Designing a nanobody against a Streptomyces DUF4265 protein

This site on a DUF4265 domain-containing protein from Streptomyces mixes oily side chains with charged ones across helices, strands and a long loop. A binder must cover the greasy surface without stranding charges away from water or a partner. All structures and binding changes here are computed predictions, not measurements.

Target: MESQQGATADEVVAVTPVDDGHYLVRLSPGFCRGIAAGDVIAYDERNKSARVVERGGNIAVQVFHARVPADVIESFKGNAATIGGRVDGELESLVVLTFPVRVGFPSIESLLATLPEDGVEWEYGNVFDEQGEPLTWWKDIA

Starting nanobody: EVQLVESGGGLVQAGGSLRLSCVASGITSTMSNPAWYRQPPGNERDWVATIRRIRTYYADSVKGRFTVSRDNAKNTLYLQMNSLEPEDTATYYCWDLSSDIWGQGTLVTVSS

Folding the sequences together gives this model.
């Protein structure tokens, strides 16, 4: 599905058809990059790729953790909810969060800073392009 | 309030090197996902490099010649520029994702 080949049978992205070849993303994916819940995407079956047609106004965050106590992770998820985030996916070592853009990067990052530095890595799923250049789509929505 | 101040620009001959600094100050002095941009005279601002936690990313035009790094203890972002070319002449800006704040810029002029 995605150009990076992150969409597998195990991570098939939950979507709702909205037009011919266009789909609404229901949940931010854990491995596919470039999209988040609320985006409308166009799927090219020939190339097995997707592109964003319309941004849904959400920031996706993929939090990979190892050897972090479960109560710390549960507390983190609860704190995410208090600032307007939600958990869209979870594996033993991965939590996928979705935040409306209005939450703001400072609030999201203050929350992420509460996790232990050792054993935790996190990435934005839809803030940078494949080259690592910052995107700007959220500035147009605000 | 966060402020970003770039320094280290100047005149250098082609083939030379410069090291730019960007110091963050204010209540929150840790830059989140900082980046370097540059604006050549009469042109639009172009992305140069990003550092995300510990990973670094570069525009193709500077890859292998420029190195971005940071010193969190000094709240400073660096850009080491080697093998400079006249096309690198620009005002260089630092930027931080979390604060969405730009510095005032530092001018780099590369003469042939």
């Amino acid at each position: 599905m995605e150009s990076q080949q992150g969409a597998t049978a195990d991570e098939v992205v939950a979507v709702t058809p909205v037009d011919d070849g266009h789909y609404l993303v229901r949940l931010s994916p854990g491995f596919c990059r470039g999209i988040a819940a609320g985006d409308v995407i166009a799927y090219d079956e020939r190339n097995k790729s997707a592109r964003v047609v319309e941004r849904g106004g959400n920031i996706a965050v993929q939090v990979f953790h190892a050897r972090v106590p479960a109560d710390v992770i549960e507390s983190f998820k609860g704190n995410a909810a208090t600032i307007g985030g939600r958990v869209d996916g979870e594996l033993e070592s991965l939590v996928v969060l979705t935040f409306p853009v209005r939450v703001g990067f400072p609030s999201i990052e203050s929350l992420l800073a509460t996790l232990p530095e050792d054993g935790v890595e996190w990435e934005y799923g839809n803030v940078f392009d494949e080259q690592g250049e910052p995107l700007t789509w959220w500035k147009d929505i605000a | 309030e966060v402020q970003l101040v770039e320094s280290g620009g100047g005149l250098v001959q082609a083939g030379g090197s410069l090291r730019l600094s960007c110091v963050a100050s204010g209540i929150t002095s840790t830059m989140s996902n900082p980046a370097w941009y540059r604006q050549p005279p009469g042109n639009e601002r172009d992305w140069v490099a990003t550092i995300r936690r510990i990973r670094t990313y570069y525009a193709d035009s500077v890859k292998g010649r420029f190195t971005v790094s940071r010193d969190n203890a000094k709240n400073t972002l660096y850009l080491q520029m080697n093998s400079l070319e006249p096309e690198d002449t620009a005002t260089y800006y630092c930027w931080d994702l979390s604060s969405d704040i730009w510095g005032q810029g530092t001018l780099v002029t590369v003469s042939s």

Numbering is sequential along each chain, not an antibody scheme. Each mutant is built on and compared with the working design, the best so far. Swaps are always in the binder.

Q: How does R52L with L97S look for binding?

A: Poor; predicted binding deteriorates sharply. In CDR2, L52 still touches target F128 but loses arginine's salt bridge to target E123. In CDR3, L97 lay against target F105, Y124, V127, F128 and W138, whereas serine only grazes F105. Uncovering that hydrophobic patch is probably costly, though neither swap is isolated.

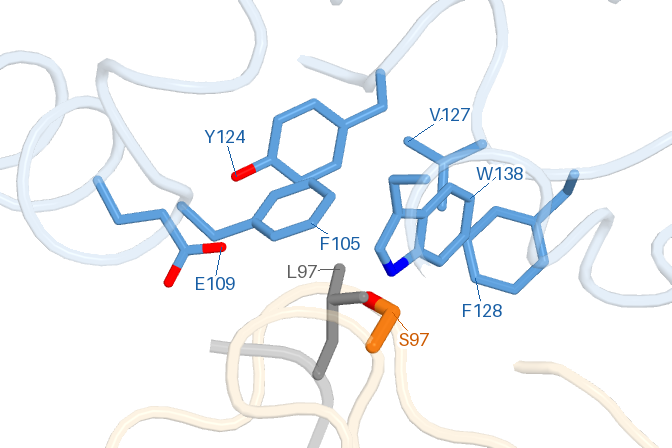
L97S near target F105, Y124, V127, F128 and W138, with the old side chain gray, the new one orange and target residues blue. Here and below, any dashes link polar atoms that lie close in one sampled model; the description keeps to bonds found in a majority of the models.

Q: Does the binder bind better with S32L and S99Y?

A: Yes, it is predicted to. In CDR1, position 32 trades a hydrogen bond to target E109 for packing against target P106 and E109. In CDR3, S99 had no steady contact, but tyrosine reaches P106. Covering the proline's nonpolar ring plausibly helps, with the credit shared. This becomes the working design.

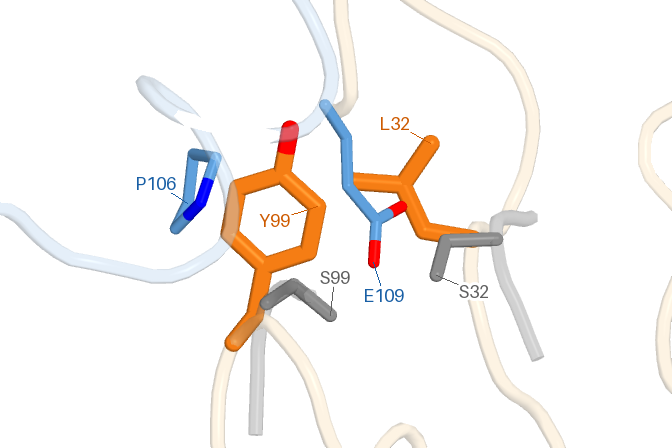
S32L and S99Y beside target P106 and E109.

Q: Do R52Y and W95L weaken the interaction?

A: Yes, greatly, in the prediction. Binder R52 met target E123 and F128, and W95, at the base of CDR3, rested on target P134. The mutant has no reliable modelled placement, so its contacts cannot explain the loss.

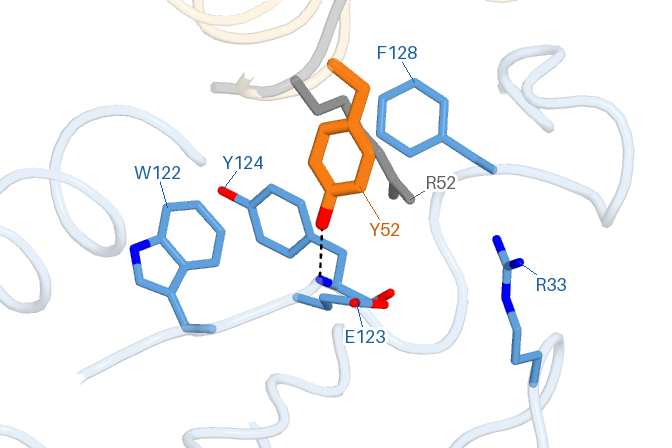
R52Y with target R33, W122, E123, Y124 and F128.

Q: Would Y57T with W95I disrupt binding?

A: Yes, predicted binding is severely disrupted. Y57 in CDR2 lay along target Q131 and G132, and W95 on target P134. Again the complex cannot be modelled with confidence. Both this mutant and the previous one replace W95, hinting that its broad ring matters, although the accompanying swaps could be responsible.

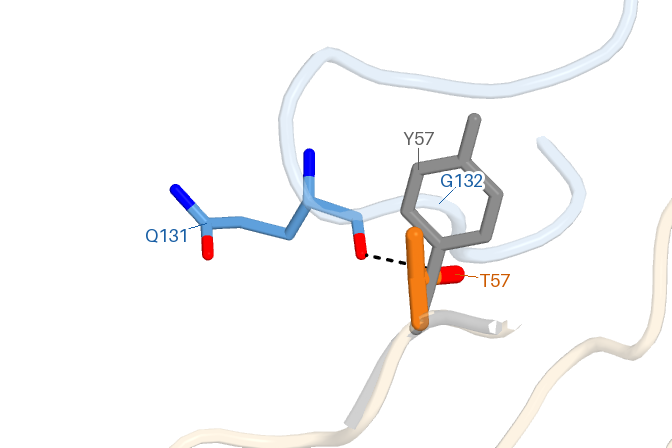
Y57T beside target Q131 and G132.

Q: If I introduce S98A, does binding go down?

A: Yes, predicted binding drops. S98 in CDR3 brushes target F105, P106 and E109, while alanine settles against P106. The hydroxyl may suit this partly polar spot better than a bare methyl.

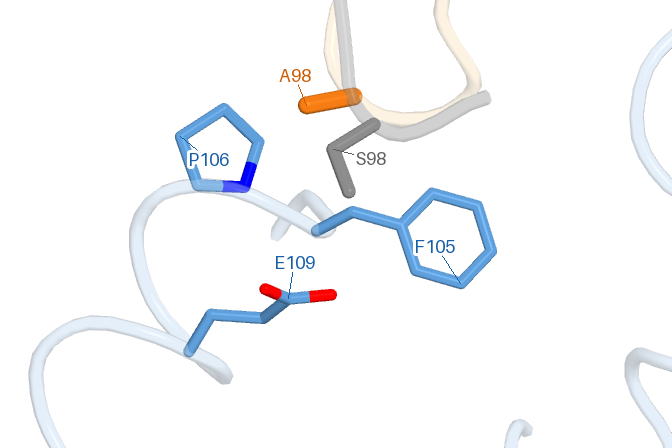
S98A near target F105, P106 and E109.

Q: How does Y57F with S98T look for binding?

A: Unremarkable, with predicted binding unchanged. F57 keeps the contacts with target Q131 and G132, suggesting that the ring suffices. T98 sits more firmly against target F105, P106 and E109 and hydrogen-bonds to E109. However, binder R53 and D100 lose packing on target W122 and K139, respectively, perhaps offsetting that. Neither swap is kept.

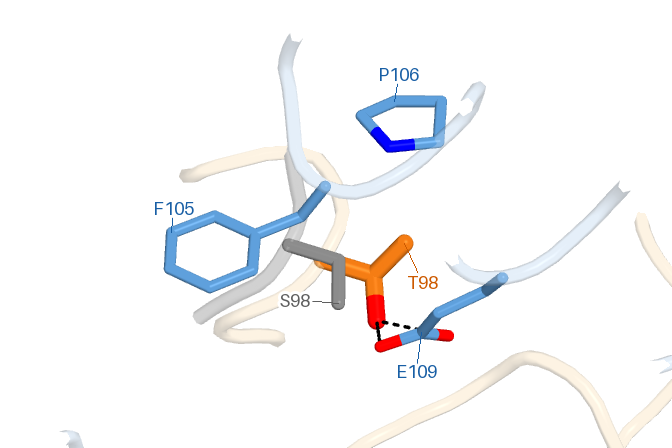
S98T beside target F105, P106 and E109.

Q: Does the binder bind better with S98F?

A: No, it is predicted to bind far worse. Where serine touched lightly, phenylalanine presses on target P106 and E109. Binder L32 loses target E109, Y99 loses P106, and framework W47 loses P134. The bulky ring seems to displace useful contacts.

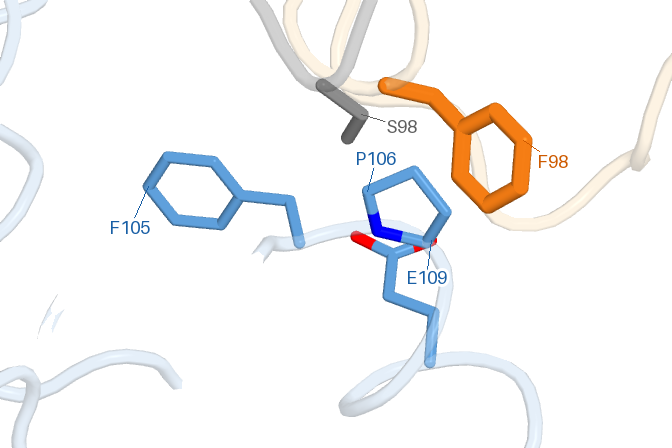
S98F beside target F105, P106 and E109.

Q: Do M31L and R52D weaken the interaction?

A: No, the modelled interaction is essentially unaffected. Position 31 in CDR1 has no steady contact either way. D52 gives up target E123 and F128, and binder D100 loses packing on target K139. Removing arginine's repulsion with nearby target R33 might compensate; in any case, the E123 salt bridge looks dispensable here. The working design stays.

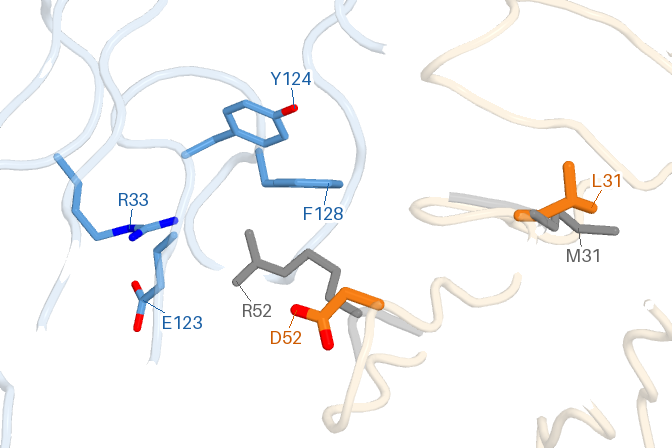
R52D and M31L, shown with target R33, E123, Y124 and F128.

Q: Would R52G with R53G disrupt binding?

A: Yes, heavily, by the prediction. Along with R52's contacts, the mutant removes the CDR2 side chain R53, which lay on target W122 and hydrogen-bonded to its backbone. No trustworthy arrangement emerges. Adjacent glycines may loosen the loop, but that is conjecture.

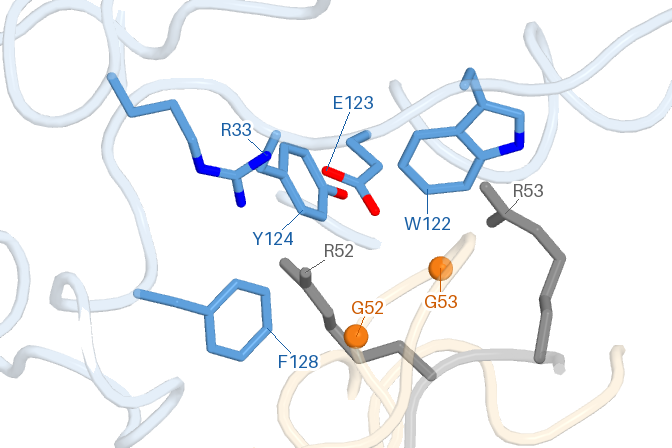
R52G and R53G with target R33, W122, E123, Y124 and F128.

Q: If I introduce L97F, does binding go down?

A: No, predicted binding goes up. Phenylalanine keeps leucine's contacts with target F105, V127, F128 and W138 and adds P134. Binder W47 leaves P134, while W95 gains target T136 and K139. The larger, flat side chain probably fills this aromatic patch more fully. The working design now includes F97.

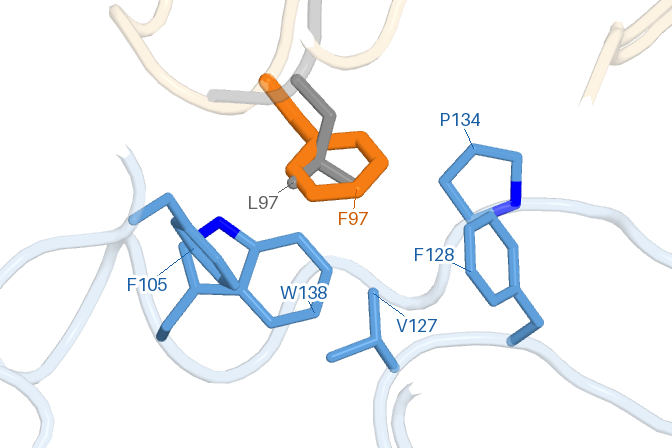
L97F among target F105, V127, F128, P134 and W138.

Q: How does R53G alone look for binding?

A: Poor; predicted binding deteriorates. Glycine cannot lie against target W122 as arginine did, and a new salt bridge from binder R55 to target E123 does not make up the difference. Arginine's long side chain likely suits the tryptophan ring.

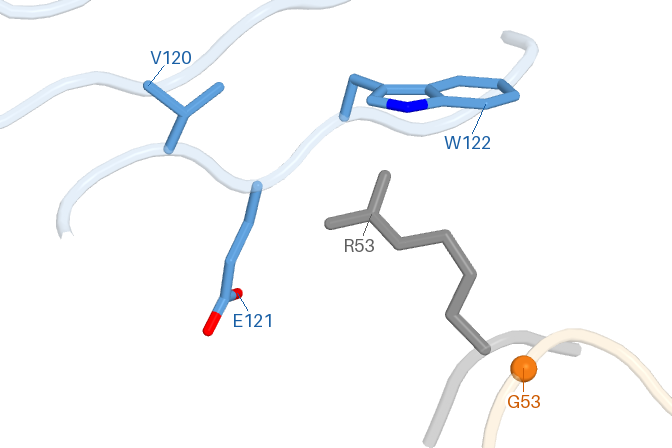
R53G near target V120, E121 and W122.

Q: Does the binder bind better with N33S?

A: No, predicted binding is worse. Both asparagine and serine at this CDR1 position hydrogen-bond to target E109, so that bond does not explain it. Binder T50 in CDR2 loses its packing on target F128, suggesting an indirect shift.

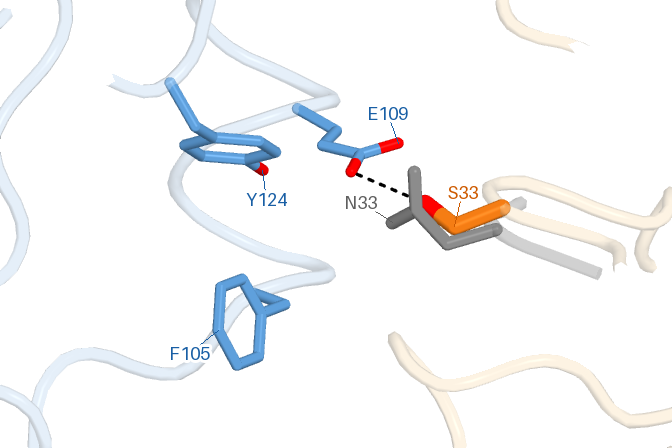
N33S with target F105, E109 and Y124.

Q: Does S98A weaken the interaction now that F97 is present?

A: Yes, the modelled interaction weakens. Serine and alanine both touch target F105, but binder W95 loses target T136 and K139. The hydroxyl may help position CDR3.

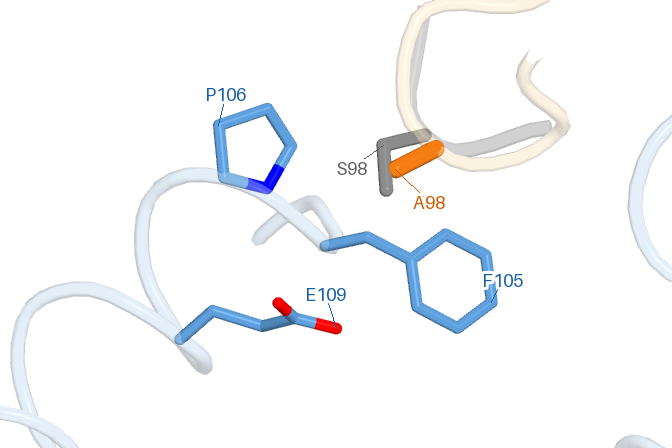
S98A beside target F105, P106 and E109.

Q: Would I54S with S98A disrupt binding?

A: Yes, predicted binding suffers. I54 in CDR2 only skimmed target E121, and serine makes no steady contact. A98 still meets target F105, while binder W95 loses target K139. Since S98A is unfavorable alone, I54S need not be the cause.

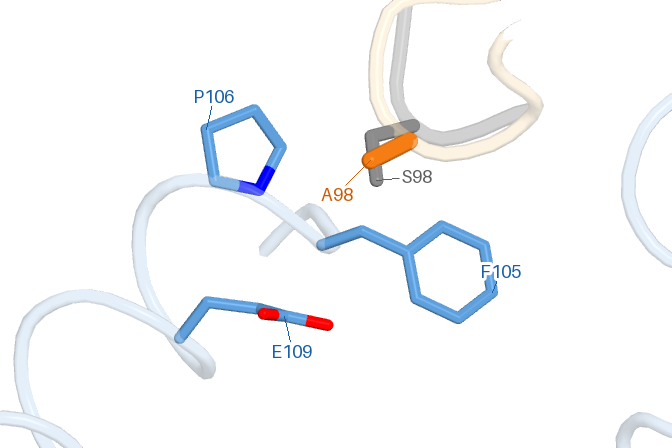
S98A, from the mutant also carrying I54S, near target F105, P106 and E109.

Q: If I introduce D100Q, does binding go down?

A: Yes, predicted binding drops steeply. D100 in CDR3 formed a salt bridge with target K139. Neutral glutamine instead packs against target F105 and W138, hydrogen-bonding to the latter. Other contacts rearrange, with binder L32, T50 and W95 losing target P106, F128 and T136, respectively. Despite some gains, the charge pair appears hard to replace.

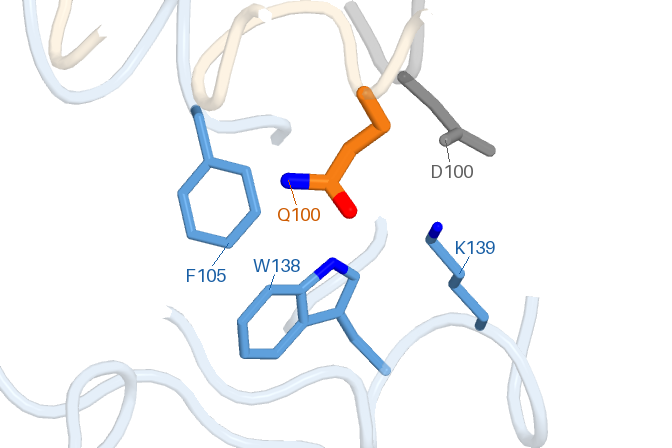
D100Q with target F105, W138 and K139.

The best design overall carries S32L, L97F and S99Y. It has a confidently modelled interface and is predicted to bind better than the start.

Final nanobody: EVQLVESGGGLVQAGGSLRLSCVASGITSTMLNPAWYRQPPGNERDWVATIRRIRTYYADSVKGRFTVSRDNAKNTLYLQMNSLEPEDTATYYCWDFSYDIWGQGTLVTVSS

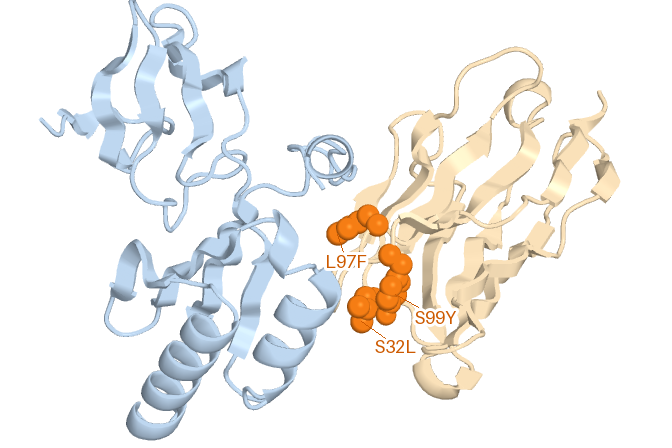
The final complex, with the target pale blue, the binder pale orange and side chains changed from the start as orange spheres.

What does this target want? The predictions favor an aromatic at binder position 97 against target F105, V127, F128, P134 and W138, and an acid at 100 facing target K139. They favor L32 and Y99 together over target P106, a small hydroxyl-bearing residue at 98, asparagine at 33 near target E109, and arginine at 53 on target W122. Less certainly, they support keeping W95 on target P134 and a ring at 57, which joins binder W47 and T50 along the target's loop. Position 52 may tolerate a charge reversal. The predictions argue against alanine or bulk at 98, glycine at 53, neutralizing 100 and, tentatively, shrinking 95 or 97.